Biochemist: The target is a bacterial DUF3997 domain-containing protein: MFINRKGLKISVLMALMLLLAGCGPSDERLVGPYLLAHIDSQKDMYLCYELPEGNCVGRIQKTVFAVGWDERYIVAKRHPDNDRKIVQYFFLEMEKDSVTGPMTEESFHQHARLLGLPAFSKTIRQLE

The starting antibody Fv is: VH: EVQLVQSGAEVKKPGASVKVSCKASGYTFTDSFMHWVRQAPGQGLEWIGGIDPEYGITFYRRKFQGRVTMTADTSTSTVYMELSSLRSEDTAVYYCARSLFTTFAFFYWGQGTLVTVSS VL: DVQVTQSPSSLSASVGDRVTITCRSSESLTDGGGTKLLSWYLHKPGKAPQLLIYEADNRASGVPDRFSGSGSGTDFTLTISSLQPEDFATYYCQQTYSSPLTFGQGTKVEIK

Here is the predicted structure of the unmutated complex.
């Protein structure tokens, strides 16, 4: 068993975020390098790609409130500009690390049928 | 009026490639999927695949994966299908067809393009 | 892949006859919203295919009312109530429930 500087950098950032009173970060690994993360509050929830050194680079901007995934794809819904009346749909193909969207619900469902996209499996109730 | 106009007939030798075009008019090109369907002599209709011109997302039937490439040029409202490593059994009439996002039925068809593969 | 099989492969009929063509799917074609994702096409030599019926029982615009579609689950039927001279053609069903969007093998309707 060995530890490298990548693990230390990740631990320090997560430890710092956990030390913030009343607003602990909640980074969740979905699949491979892809995380749901936020900095200050859940309304900053976004999908990101964790680099080998531990930094996480955005892929789908806040405020992501629902996701689903399988071995090939991640699907996501978000509210742009914190406007809960607007829902934008996205999918990400992990092999190419490529994001498609924003799209309407109708367009998303047609792509889902043709590509075999996974169902939404996790919803952040407070953000819906 | 929706129209799909395809490029003219092609004669090719085995092992070559063919690129068929489908120019769309009468609707917003990026608002619907374009599909390709072929019919070999004496055979039924066969779906090859299609493309969403807005995002460039393609979906191919497995038997054509690796030999077919579909592209869209939004500046000319034209979809292309290129089929490589042609064989005699690829001799067929090739159709483009438009589906709507509200249904997956193929409401509009091009006139067809005969591709003949012979030595 | 979802397979669809038509019956019969061909038939001979006279003008005025009632014609029935069936399409059987290897899987149910009903989606979560109750939509039946099967279409019917007419195809004549030298012409592009023409949509007749979509979502199992809706006639496309301009299609005469002698054409009707019915069915659910795995079993679907196209009916021509009184065959006309222009109806001698090959008919195809197509499932659009899942990719690949497969066609039936066709039913050729010939004049007797």

Every structure and binding outcome here is computed rather than measured.

Numbering sequentially along each chain, heavy F33 in CDR-H1 rests against target Q110, H111 and L114. What does F33Y do?

Structural biologist: The modelled interface deteriorates, so the starting design remains the parent. The variant cannot be placed reliably, which leaves no contacts to explain why.

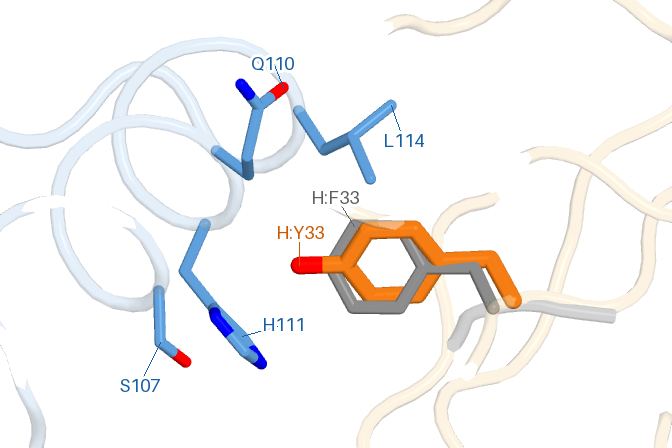
Heavy F33Y near target Q110, H111 and L114, with the old side chain gray, the new one orange and target residues blue. In every panel, a dashed line is a polar contact in that particular model; only those that persist from model to model count as bonds in the text.

Biochemist: Heavy F101 in CDR-H3 hydrogen-bonds to target Q110 through its backbone. What about F101S?

Structural biologist: This design is predicted to bind far better and becomes the parent. Serine only grazes target E106 and Q110, so the gain may come from removing an awkward ring.

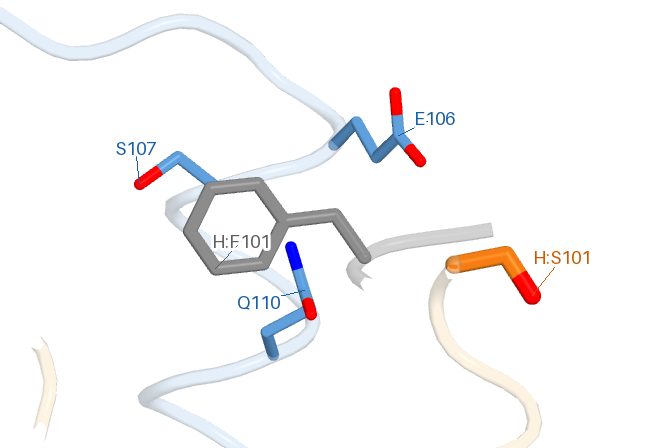
Heavy F101S with target E106, S107 and Q110.

Biochemist: Heavy D52 in CDR-H2 lies against target H111 and hydrogen-bonds to it. How does D52Y fare?

Structural biologist: It is predicted to be strongly deleterious. No dependable pose emerges, but tyrosine is probably too large to reproduce aspartate's bond to the histidine.

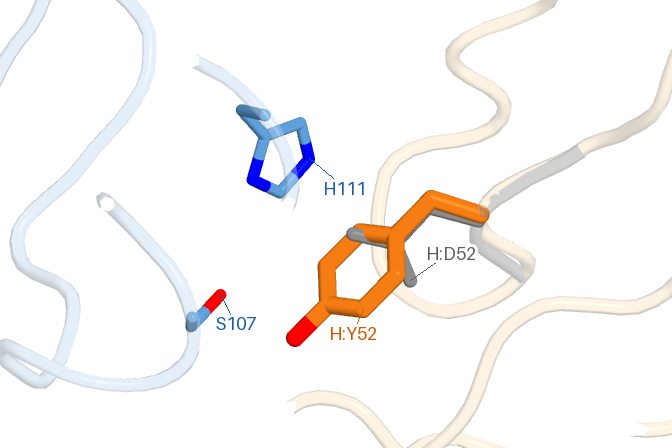
Heavy D52Y laid onto the parent's pose, with target S107 and H111.

Biochemist: And heavy D52R, at that same contact with target H111?

Structural biologist: It is expected to be a far weaker binder, again with an uncertain pose. Arginine adds length and reverses the charge. Both replacements suggest that H111 favors a short hydrogen-bond acceptor, and aspartate stays.

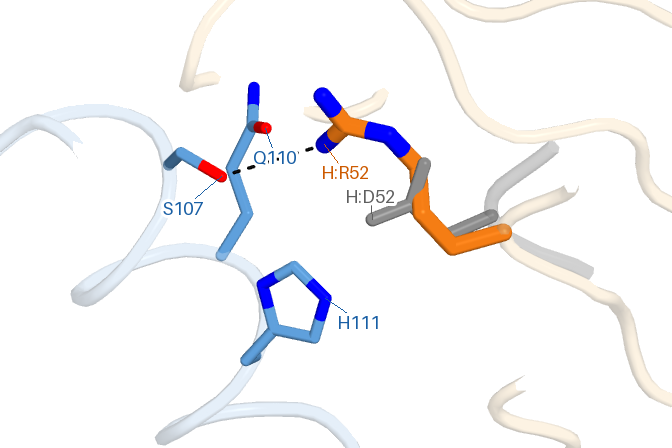
Heavy D52R with target S107, Q110 and H111.

Biochemist: Light L101 in CDR-L3 touches target L114. What happens with L101F?

Structural biologist: The design is predicted to bind worse. Phenylalanine still reaches L114, but heavy D52 loses its packing against target H111, perhaps because the larger ring nudges the target helix.

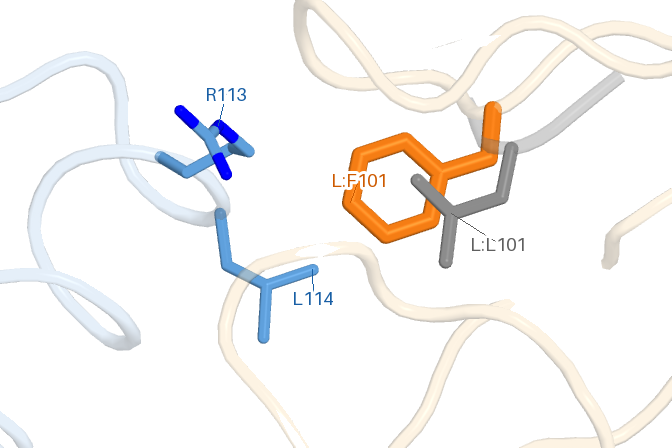
Light L101F with target R113 and L114.

Biochemist: Heavy F104 in CDR-H3 sits against target Q110, R113 and L114. What does F104M do?

Structural biologist: It is predicted to be neutral and is not kept. Methionine holds Q110 and L114 while giving up R113, which suggests that an aromatic ring is dispensable here.

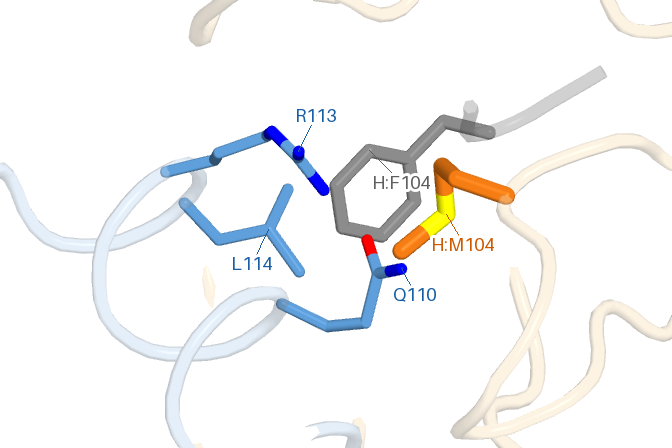
Heavy F104M with target Q110, R113 and L114.

Biochemist: And heavy F104L, facing those same three residues?

Structural biologist: The modelled interface improves, making this the parent. Leucine keeps all three contacts, and heavy framework W47 now meets target L114. The heavy T102 backbone gains a hydrogen bond to target Q110, and light S99 forms a backbone-to-backbone bond with target R113. A compact, branched hydrophobe probably lets the helix settle closer to both chains.

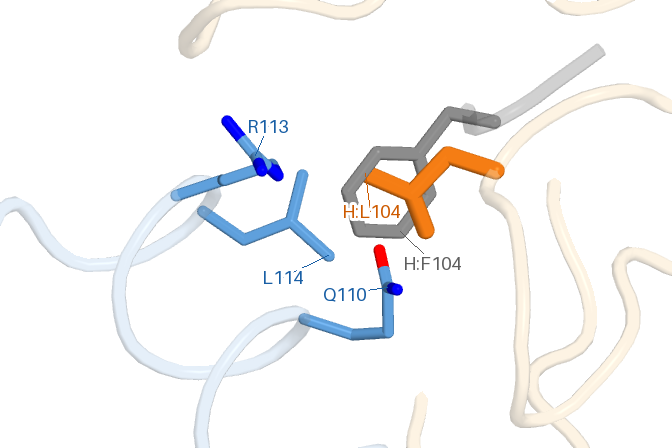
Heavy F104L with target Q110, R113 and L114.

Biochemist: In this parent, heavy F33 still contacts target Q110, H111 and L114. How does F33Y do here?

Structural biologist: The mutation is predicted to be deleterious. Tyrosine keeps those contacts, and the light Y97 backbone gains a hydrogen bond to target R113. However, heavy W47 parts from target L114, and heavy F59 from target H111 and L115. Accommodating the hydroxyl may disturb the neighboring packing.

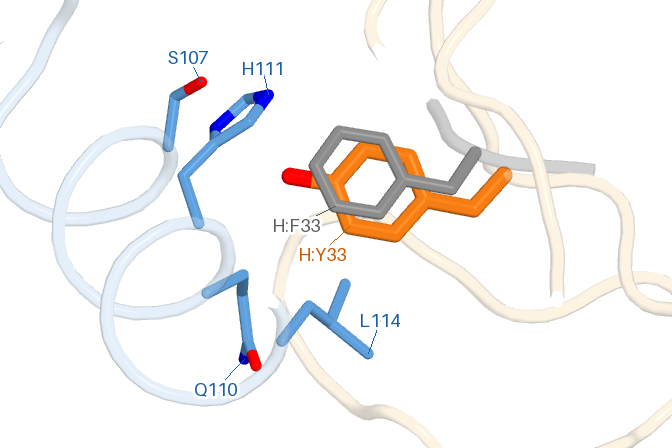
Heavy F33Y with target S107, Q110, H111 and L114.

Biochemist: Heavy T103 in CDR-H3 only brushes target Q110. What about T103P?

Structural biologist: A weaker binder is expected. Proline makes no lasting target contact. The backbone bond to Q110 shifts from heavy T102 to heavy S101, and T102 bonds to target E106. Meanwhile, heavy W47 loses target L114 and heavy L104 loses target R113. Proline's constrained backbone probably reshapes the loop.

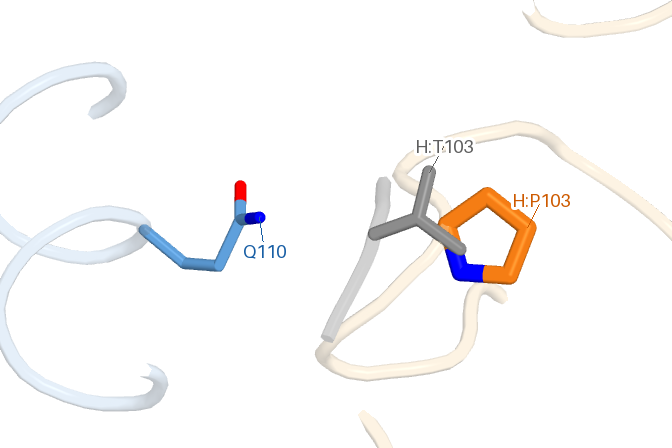
Heavy T103P with target Q110.

Biochemist: Heavy S101 lightly touches target E106, S107 and Q110. What comes of S101R?

Structural biologist: It is predicted to bind about as well, so serine stays. Arginine hydrogen-bonds to S107, while heavy F59 loses target H111 and L115. The gain and loss may cancel.

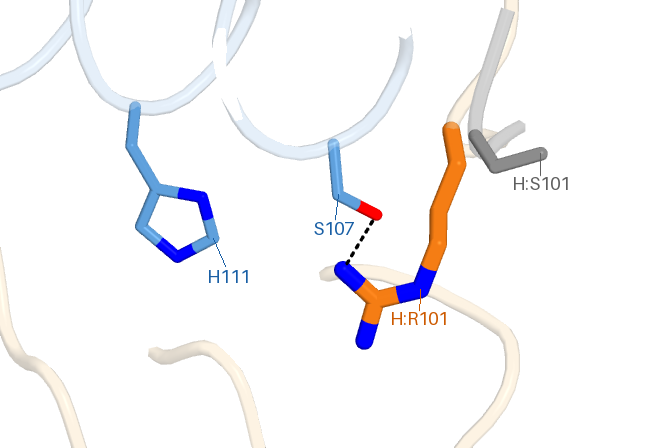
Heavy S101R with target S107 and H111.

Biochemist: Light T96 in CDR-L3 makes marginal contact with target R113. How does T96R fare?

Structural biologist: The modelled interface deteriorates. Arginine's contact with R113 is just as faint, and heavy T102 gains packing against target E106. The contacts don't explain the result, though repulsion between the two arginines is possible.

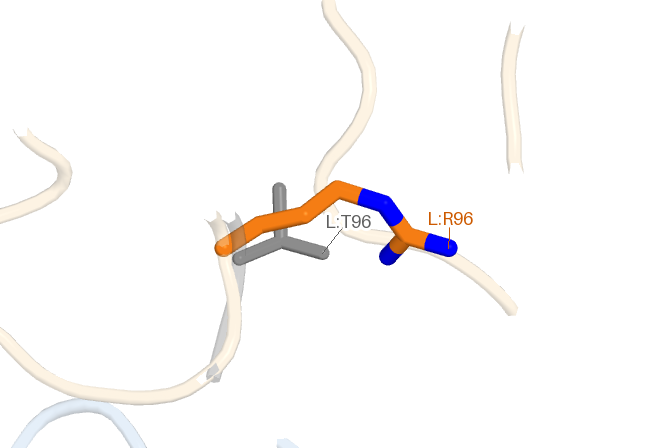
Light T96R, with no target residue close enough to draw.

Biochemist: Heavy T102 in CDR-H3 bonds to target Q110 through its backbone. What does T102V do?

Structural biologist: That design is predicted to bind worse. The backbone bond survives, so the contacts offer no explanation. Valine has a similar shape but lacks the hydroxyl, which might help support or solvate the loop.

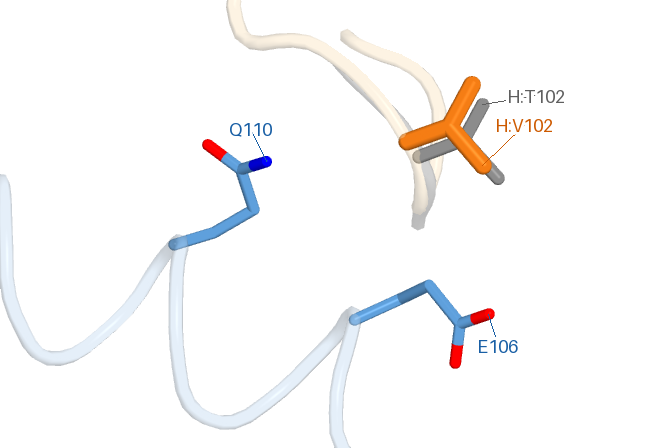
Heavy T102V with target E106 and Q110.

Biochemist: Heavy Y55 in CDR-H2 lies on target T100, G101 and M103 and hydrogen-bonds to the backbone of target P102. What about Y55F?

Structural biologist: It is expected to be a stronger binder and becomes the parent. The ring keeps its three packing partners, although the P102 bond disappears, as does the bond from heavy T102 to target Q110. Perhaps the hydroxyl's bond does not repay the cost of taking it out of water.

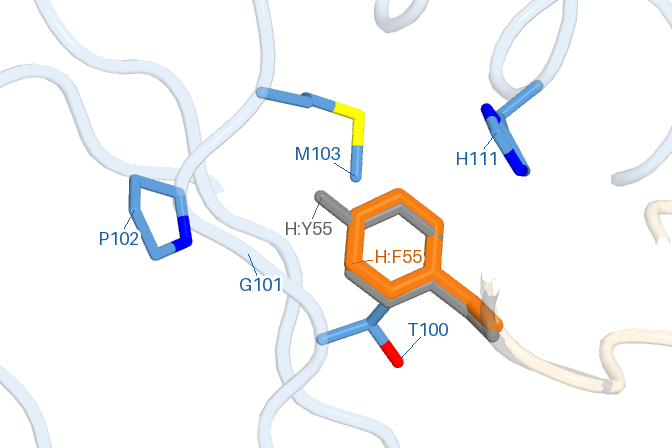
Heavy Y55F with target T100, G101, P102 and M103.

Biochemist: Heavy L104 nestles against target Q110, R113 and L114. What happens with L104N?

Structural biologist: The modelled interface deteriorates sharply. Asparagine hydrogen-bonds to Q110 but loses the packing against all three. Since it is close to leucine in size, the position probably needs nonpolar surface, which phenylalanine and methionine also supply.

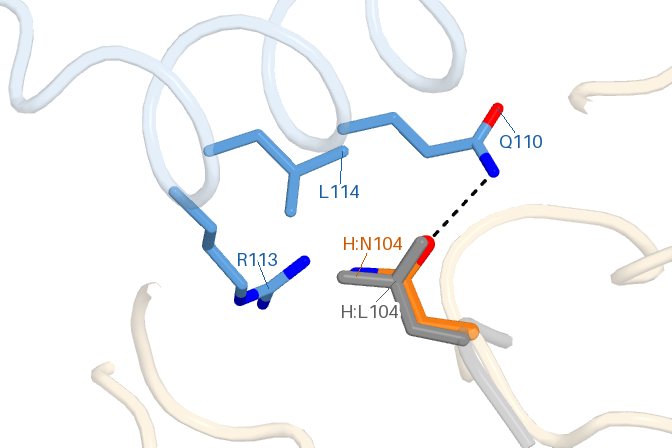
Heavy L104N with target Q110, R113 and L114.

Biochemist: Heavy S101 now skims target E106 and Q110. How about S101H?

Structural biologist: This mutation is predicted to be deleterious. Histidine leans on target S107 and heavy F55 reaches target H111, but heavy F59 loses target H111 and L115. Rigid rings, as in histidine and phenylalanine, may fit less easily here than small serine or flexible arginine.

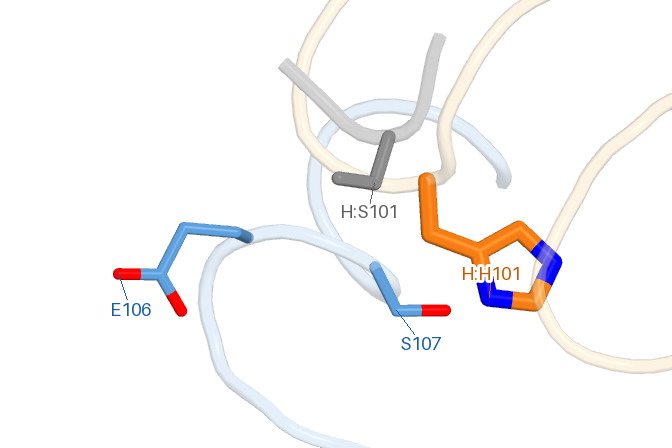
Heavy S101H with target E106 and S107.

Biochemist: Heavy T103 still just grazes target Q110. What does T103P do in the current parent?

Structural biologist: It is predicted to bind far worse. Proline again has no stable target contact. Heavy S101 picks up target E106, but heavy W47 loses target L114 and heavy F59 loses target H111 and L115. A distorted loop could be unseating the helix.

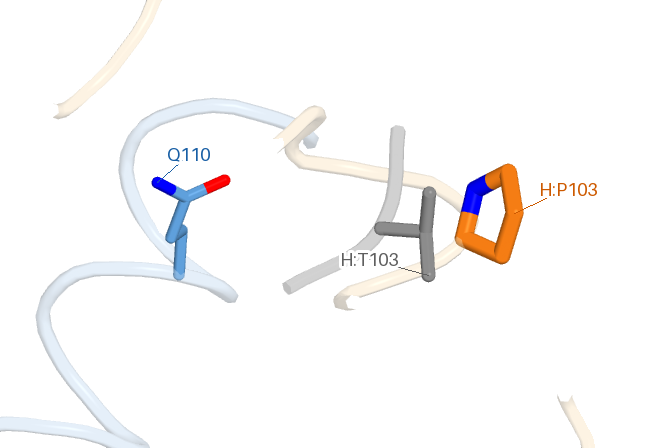
Heavy T103P with target Q110.

Biochemist: Which design is best overall?

Structural biologist: The one carrying heavy F101S, F104L and Y55F. Its interface is confidently modelled, and it is predicted to bind far better than the start. Its sequence is: VH: EVQLVQSGAEVKKPGASVKVSCKASGYTFTDSFMHWVRQAPGQGLEWIGGIDPEFGITFYRRKFQGRVTMTADTSTSTVYMELSSLRSEDTAVYYCARSLSTTLAFFYWGQGTLVTVSS VL: DVQVTQSPSSLSASVGDRVTITCRSSESLTDGGGTKLLSWYLHKPGKAPQLLIYEADNRASGVPDRFSGSGSGTDFTLTISSLQPEDFATYYCQQTYSSPLTFGQGTKVEIK

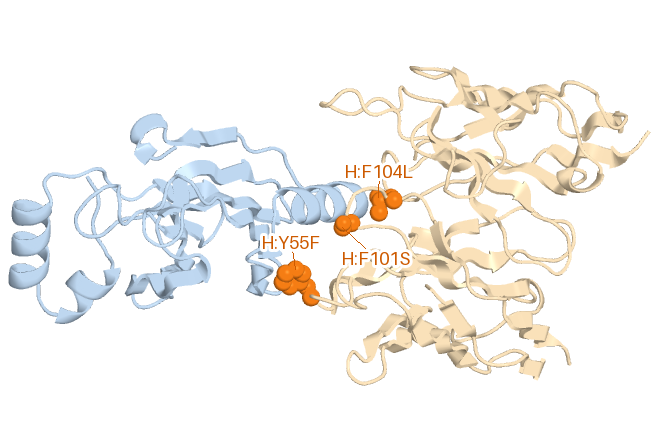
The whole final complex, with the target pale blue, the binder pale orange and side chains that differ from the start as orange spheres.

Biochemist: What does this target want from a binder?

Structural biologist: The predictions favor hydrophobic cover for its helix. Target L114 is surrounded by heavy F33, W47, F59 and L104 and light S99 and L101. Leucine does best of the residues compared at heavy 104 and light 101, while phenylalanine beats tyrosine at heavy 33 and 55. Heavy F55 and I57 extend the cover over the neighboring loop and strands.

Among polar contacts, the predictions favor short, acidic heavy D52 at target H111. Target R113 has a modelled salt bridge to light D31, a backbone bond to light S99 and packing from light L37, though no mutation tests those residues. In CDR-H3, serine suits heavy 101, and threonine suits heavy 102 and 103.

The predictions disfavor bulk at heavy 52, rings at heavy 101 or light 101, valine at heavy 102, proline at heavy 103 and arginine at light 96. They also argue against trading the nonpolar packing at heavy 104 for a hydrogen bond.